The target is a STAS/SEC14 domain-containing protein from Sphingomonas chungangi: MIERVWDEETGIIYVSGLGEWTQADVDDHYSALRRMIGDLRREGKPIRVLSDISQATRQGYAREEHILTQMRRTFRAGDRVAMVTAGASDKAYVRSIVTGLDIAVFASKLPAEMWLLLDEVGAPPPSP

The starting binder is a nanobody, numbered sequentially along its chain: QVQLVESGGGLVQAGGTLKLSCAASGSISSALVMAWYRQAPGKQRELVASISRDGGTAYADSVKGRFTISKDNAENTLYLRMNSLKPEDTAVYYCKAVRKEDGRIQHYWGQGTQVTVSS

This is the structural model for those sequences.
Amino acid sequence: MIERVWDEETGIIYVSGLGEWTQADVDDHYSALRRMIGDLRREGKPIRVLSDISQATRQGYAREEHILTQMRRTFRAGDRVAMVTAGASDKAYVRSIVTGLDIAVFASKLPAEMWLLLDEVGAPPPSP
Amino acid sequence: QVQLVESGGGLVQAGGTLKLSCAASGSISSALVMAWYRQAPGKQRELVASISRDGGTAYADSVKGRFTISKDNAENTLYLRMNSLKPEDTAVYYCKAVRKEDGRIQHYWGQGTQVTVSS
Repeated sequence: MIERVWDEETGIIYVSGLGEWTQADVDDHYSALRRMIGDLRREGKPIRVLSDISQATRQGYAREEHILTQMRRTFRAGDRVAMVTAGASDKAYVRSIVTGLDIAVFASKLPAEMWLLLDEVGAPPPSP
Repeated sequence: QVQLVESGGGLVQAGGTLKLSCAASGSISSALVMAWYRQAPGKQRELVASISRDGGTAYADSVKGRFTISKDNAENTLYLRMNSLKPEDTAVYYCKAVRKEDGRIQHYWGQGTQVTVSS
């Protein structure tokens, strides 16, 4: 299951991913996320996403490649994306998967949220 | 609009301690996040420590266990206590605040204070 919500107070899209996902789950999520991002861009708002996958299972190679394709279709230069994992081991795994994408990976939610809030438009993400 | 002014920098020997202050011209209690950054000559500015509105903190790996960020909402001041200083900590240190003002997120920077750690 994957859910998403816009928080006007922080200017962050919060994504929560739980368990194992089908391709339909991923496609439905990214279709809805692209609509939400489109609305925010039309309002002149920067795109900041906190993706909490700390309760997700590892999805497997084929599903992970599909997710990477969806990320490339969805995010642009200047967008900020933080992914939150369950701990250091999962952080290293996810970091290896998203290598080459402009995505920061964190082992807990608070540092990820503060990193997104500190971002000025177009600033590069910090080193993991 | 808020102005941030850093102080407390200087020259210190390796292993020493400094406490940096960042005085704000307005209230910091409503800032979504405040932070310290540093920039060494020829290097990119890097995040050192951050503190949320509710007091939660985060640190760069290079400073964990040595540096402590804190704030005093009544005095409108952000602090960075730096212990066990190394020559690699030599940099200009900058204070940053992020505030929501009139429905918009605004970013404020201080002018910086020099920290020099001699071996």

All structures and binding effects here are computed, not observed in experiments.

Does a variant with I51T, S52V and G56A bind more tightly than the starting baseline? In the binder's CDR2, S52 rests against target M114, I51 grazes it, and G56 brushes L110 and M114. No, predicted binding is weaker. V52 still meets M114 and A56 settles against L110, but binder V33 loses M114 as A58 gains it. The extra bulk may shift the loops on the target's helix.

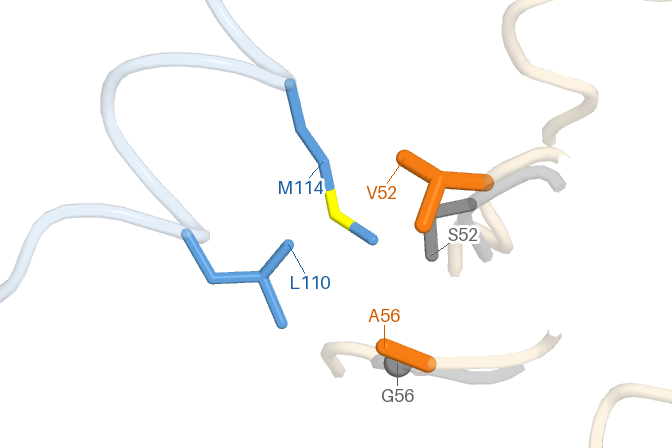
S52V and G56A beside target L110 and M114, with old side chains gray, new ones orange and target residues blue. These views use one predicted model apiece and draw its polar contacts as dashes; the text goes by what most predictions agree on, which may be fewer bonds.

Do S50R, I51T and G56D bring about stronger binding? Binder S50 lies against target M114, which the other two only skim. No, predicted binding weakens sharply, and no reliable pose emerges. Two new charges beside a hydrophobic patch could be costly, though this variant cannot separate the changes.

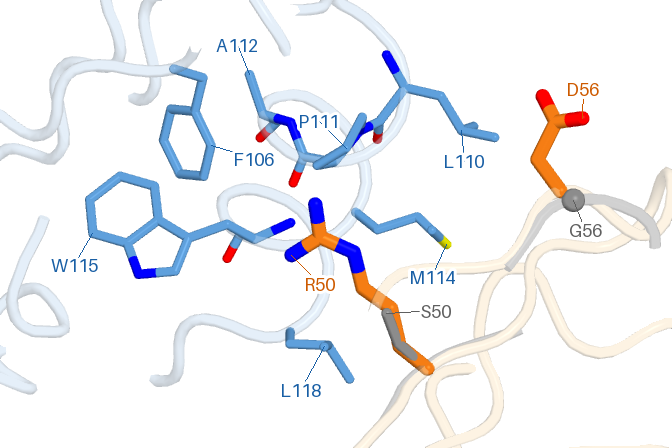
S50R and G56D overlaid on the baseline's pose, near target residues including L110, P111, M114 and L118.

What does G56D alone do to binding strength? The binder's glycine sits at the edge of target L110 and M114. Predicted strength falls steeply, again without a dependable pose. This change could therefore account for the previous result by itself. Aspartate may be poorly accommodated beside leucine, or the loop may need glycine's flexibility.

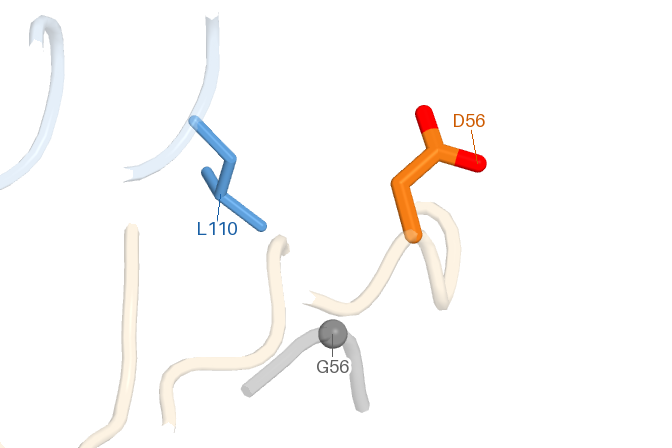
G56D next to target L110.

How would binding shift with V33A, R53I and G56A? Binder V33, in CDR1, touches target M114, L117 and L118, R53 forms a salt bridge with E9, and G56 borders L110. It is predicted to weaken greatly, and the model cannot place the binder with confidence. Isoleucine cannot make that salt bridge, but any of the changes might contribute.

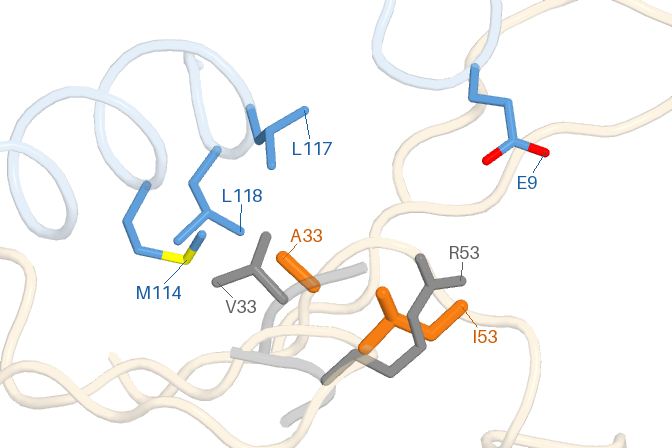
V33A and R53I with target E9, M114, L117 and L118.

Would skipping A58V, R104Q and I105Y mean missing a better binder? A58 in CDR2 touches target P111, while in CDR3, R104 has no steady partner and I105 just reaches E9. Yes, this variant is predicted to bind better, and it becomes the baseline.

V58 spans target L110, P111 and M114. Q104 hydrogen-bonds to the backbone of G44, and Y105 to that of T10 and G11 while lying against P46 and R48. Binder L32 also gains T10, and framework R45 reaches P124 and P125. The broader footprint seems to outweigh losses, including binder K96's salt bridge to E120, though no single change can be credited.

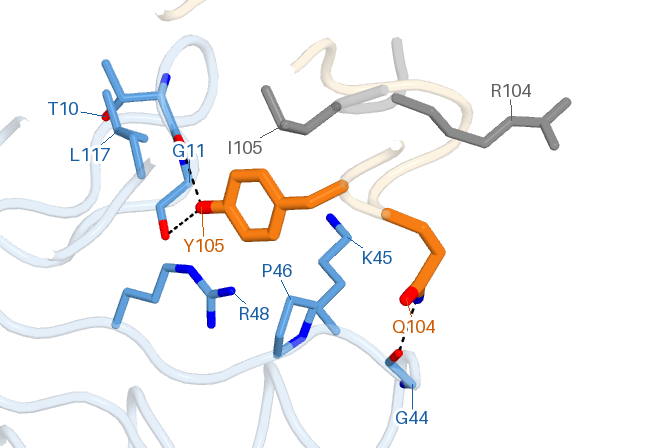
I105Y and R104Q among target T10, G11, G44, P46 and R48.

How do V33I, A35Q and S52G affect the bound state? Binder V33 and A35 both meet target L118, and S52 started out against M114. The modelled complex is strongly destabilised, with no trustworthy pose. Larger side chains, one of them polar, may crowd L118, while glycine could loosen CDR2.

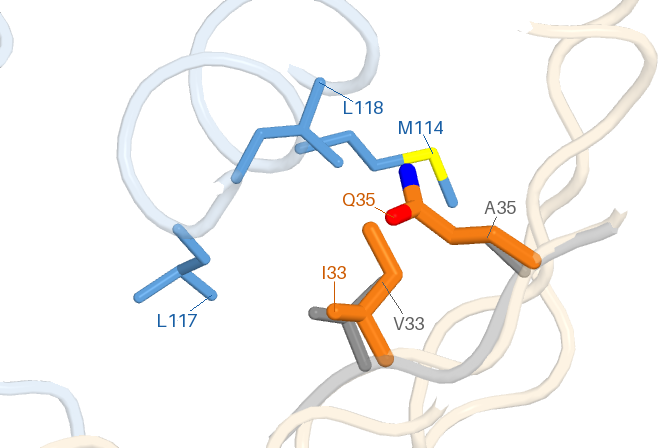
V33I and A35Q facing target M114, L117 and L118.

Does the K100W variant bind the target more tightly than the baseline? This CDR3 lysine touches target G11 and hydrogen-bonds to the backbone of E8. Yes, it is predicted to bind much more tightly, making it the new baseline. W100 keeps a hydrogen bond to that backbone and spreads over W6, E9, T10, G11 and P46, while binder Y105 now also rests on G11. The broad indole ring probably covers surface that a slender lysine leaves exposed.

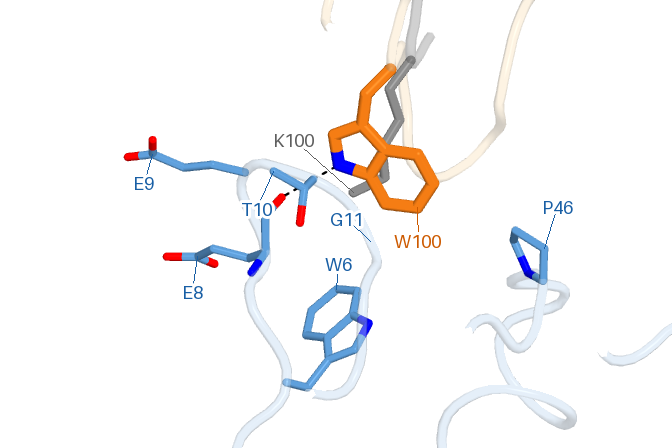
K100W with target W6, E8, E9, T10, G11 and P46.

Does V33A on its own produce stronger binding? The binder's valine contacts target M114, L117 and L118. No, predicted binding matches the baseline, so valine stays. Alanine reaches the same residues, although binder S50 and V58 lose M114. A small nonpolar group seems sufficient, which hints that the earlier V33A combination suffered from its other changes, albeit on a different baseline.

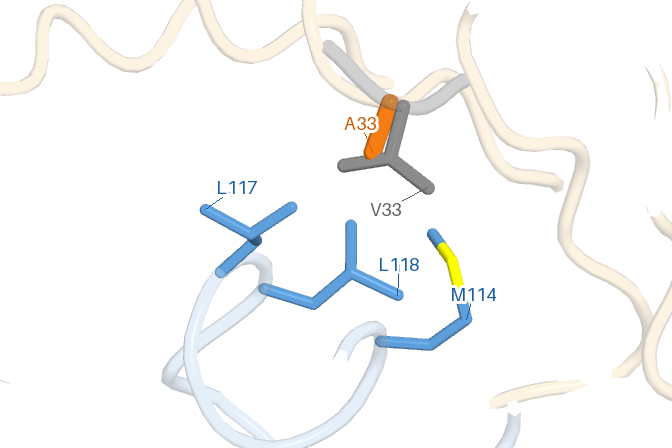
V33A against target M114, L117 and L118.

What is the impact of A35N on binding strength? The binder's alanine sits against target L118. Predicted strength decreases. N35 finds no stable contact, binder V33 loses L118, and K96 loses its hydrogen bond to that residue's backbone. A larger, polar amide probably disturbs the leucine's snug fit, consistent with the earlier variant containing A35Q.

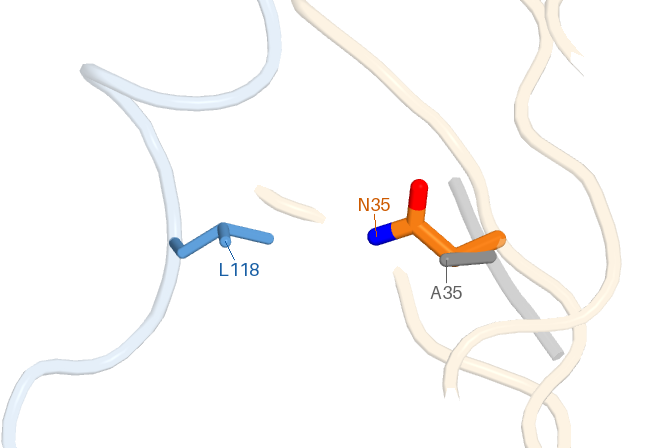
A35N near target L118.

How would binding move if the binder took on V58L? The valine covers target L110, P111 and M114. It is not expected to shift, and V58 remains. Leucine touches the same residues, so the extra carbon apparently finds nothing more to bury.

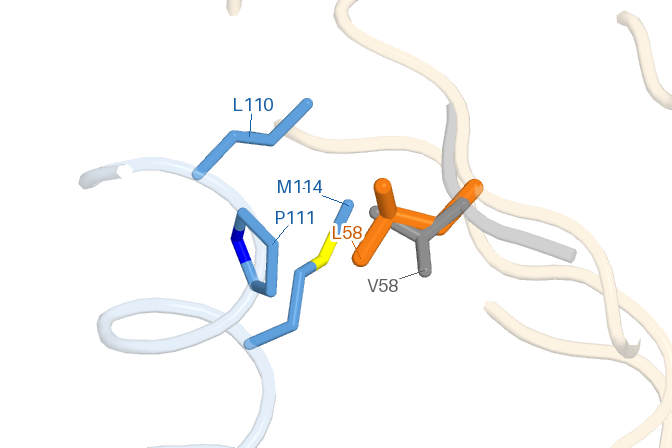
V58L beside target L110, P111 and M114.

Would passing over G103E mean missing a better binder? This CDR3 glycine only brushes target K45 and P46. No, it is predicted to bind about the same, and the baseline stands. E103 contacts W6 and forms a salt bridge with K45, but such pairs often gain little because both charges already interact well with water.

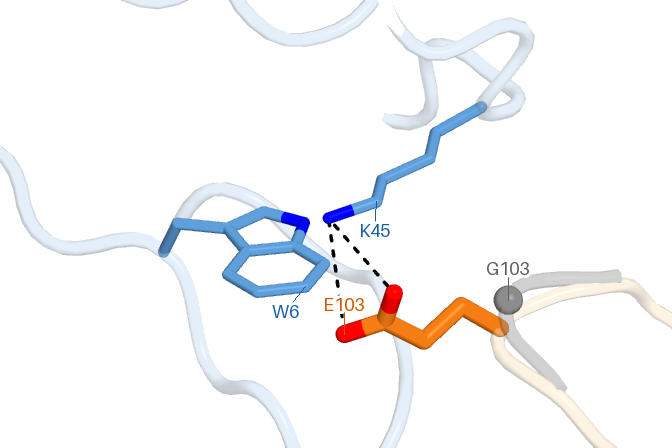
G103E with target W6 and K45.

What do S50V, I51L and G103K do to the bound state? Binder S50 meets target M114, I51 skims it, and G103 lies near K45 and P46. The predicted complex is greatly destabilised. V50 touches M114 and L118, L51 still grazes M114, and K103 contacts K45 and hydrogen-bonds to the E8 backbone, while binder A35 loses L118. Crowding at L118 or repulsion between the lysines may contribute, but the contacts do not explain so large a drop.

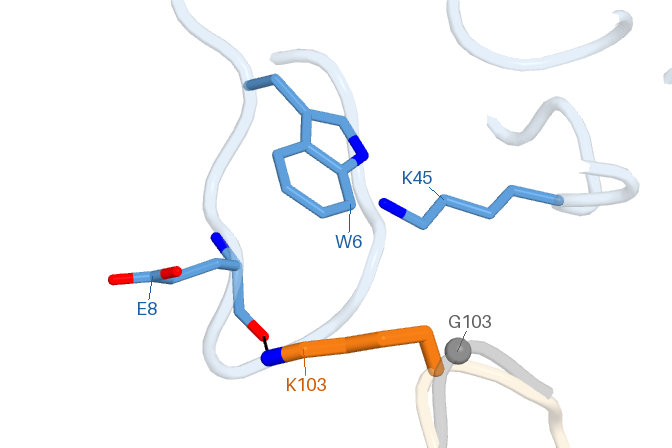
G103K with target W6, E8 and K45.

Does a variant carrying L32Q, R53N and W100Y bind more tightly? Binder L32 bridges target T10 and L117, R53 now only grazes E9 and T10, and W100 covers the patch around W6 and P46. No, predicted binding is far weaker, and the pose becomes uncertain. Making the leucine polar while shrinking the ring may undermine both contacts, though their shares are unknown.

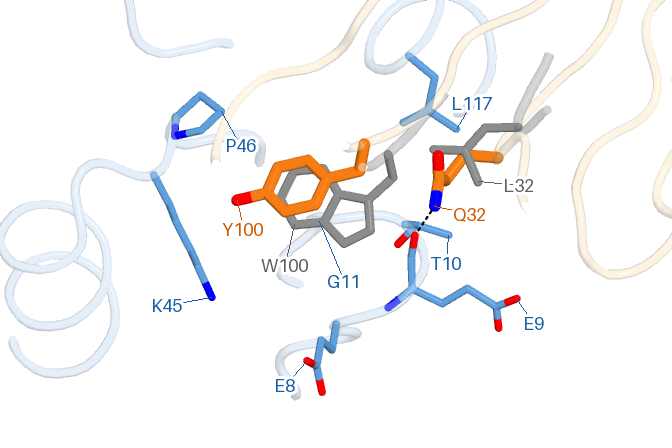
W100Y and L32Q near target E9, T10, G11, P46 and L117.

Does A31L lead to stronger binding? This CDR1 alanine has no lasting contact with the target. No, computed binding is level with the baseline, which stays. Leucine makes no steady contact either, so its added surface probably goes unused. Binder K96 loses its hydrogen bond to the target's L118 backbone, without evident cost.

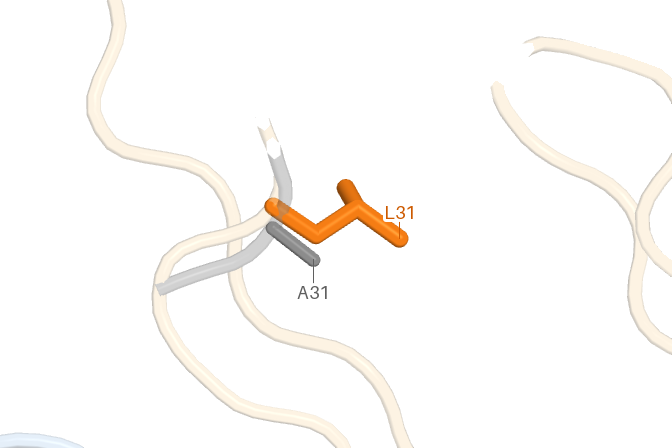
A31L, with no target residue close enough to draw.

What effect does D54S have on binding strength? This CDR2 aspartate has no regular partner on the target. Predicted strength is essentially unaffected, and D54 is kept. Serine also stays clear, suggesting that this charge matters little to the interface.

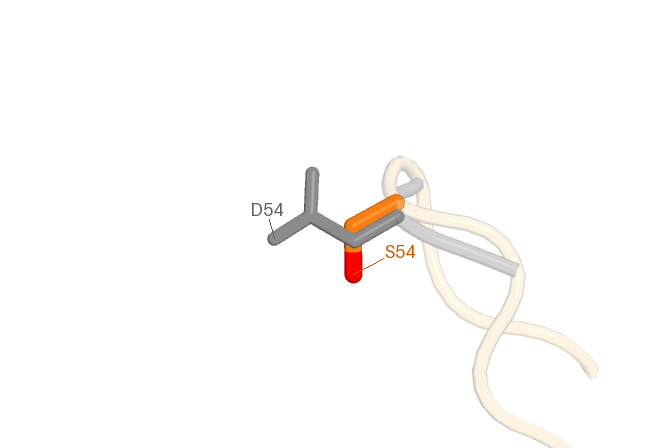
D54S, with no target residue near enough to show.

The best design carries A58V, K100W, R104Q and I105Y. It has a confidently modelled interface and is predicted to bind far better than the start: QVQLVESGGGLVQAGGTLKLSCAASGSISSALVMAWYRQAPGKQRELVASISRDGGTVYADSVKGRFTISKDNAENTLYLRMNSLKPEDTAVYYCKAVRWEDGQYQHYWGQGTQVTVSS

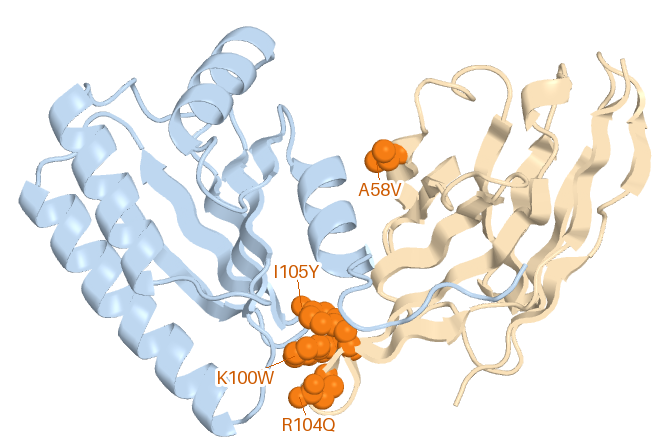
The final complex, with the target pale blue, the binder pale orange and the changed side chains as orange spheres.

The predictions favor a binder that covers two neighbouring patches. On the target's helical surface of L110, P111, M114, L117 and L118, they favor nonpolar side chains: leucine at binder positions 32 and 47, valine or alanine at 33, alanine at 35, valine at 98, and valine or leucine at 58. Binder K96 adds a salt bridge to E120 in the final model, and framework R45 and W109 rest on the target's proline-rich tail.

On the patch around target W6, T10, G11 and P46, they favor aromatic rings that also form hydrogen bonds to the backbone. W100 is the clearest single gain, while Y105 and Q104 are supported only as a group with V58.

They argue against aspartate at binder position 56 and a polar amide at 35. Changing S50, I51 or S52 also calls for caution, though these were only altered in combinations. A salt bridge from position 103 and the changes at 31 and 54 bring no predicted benefit.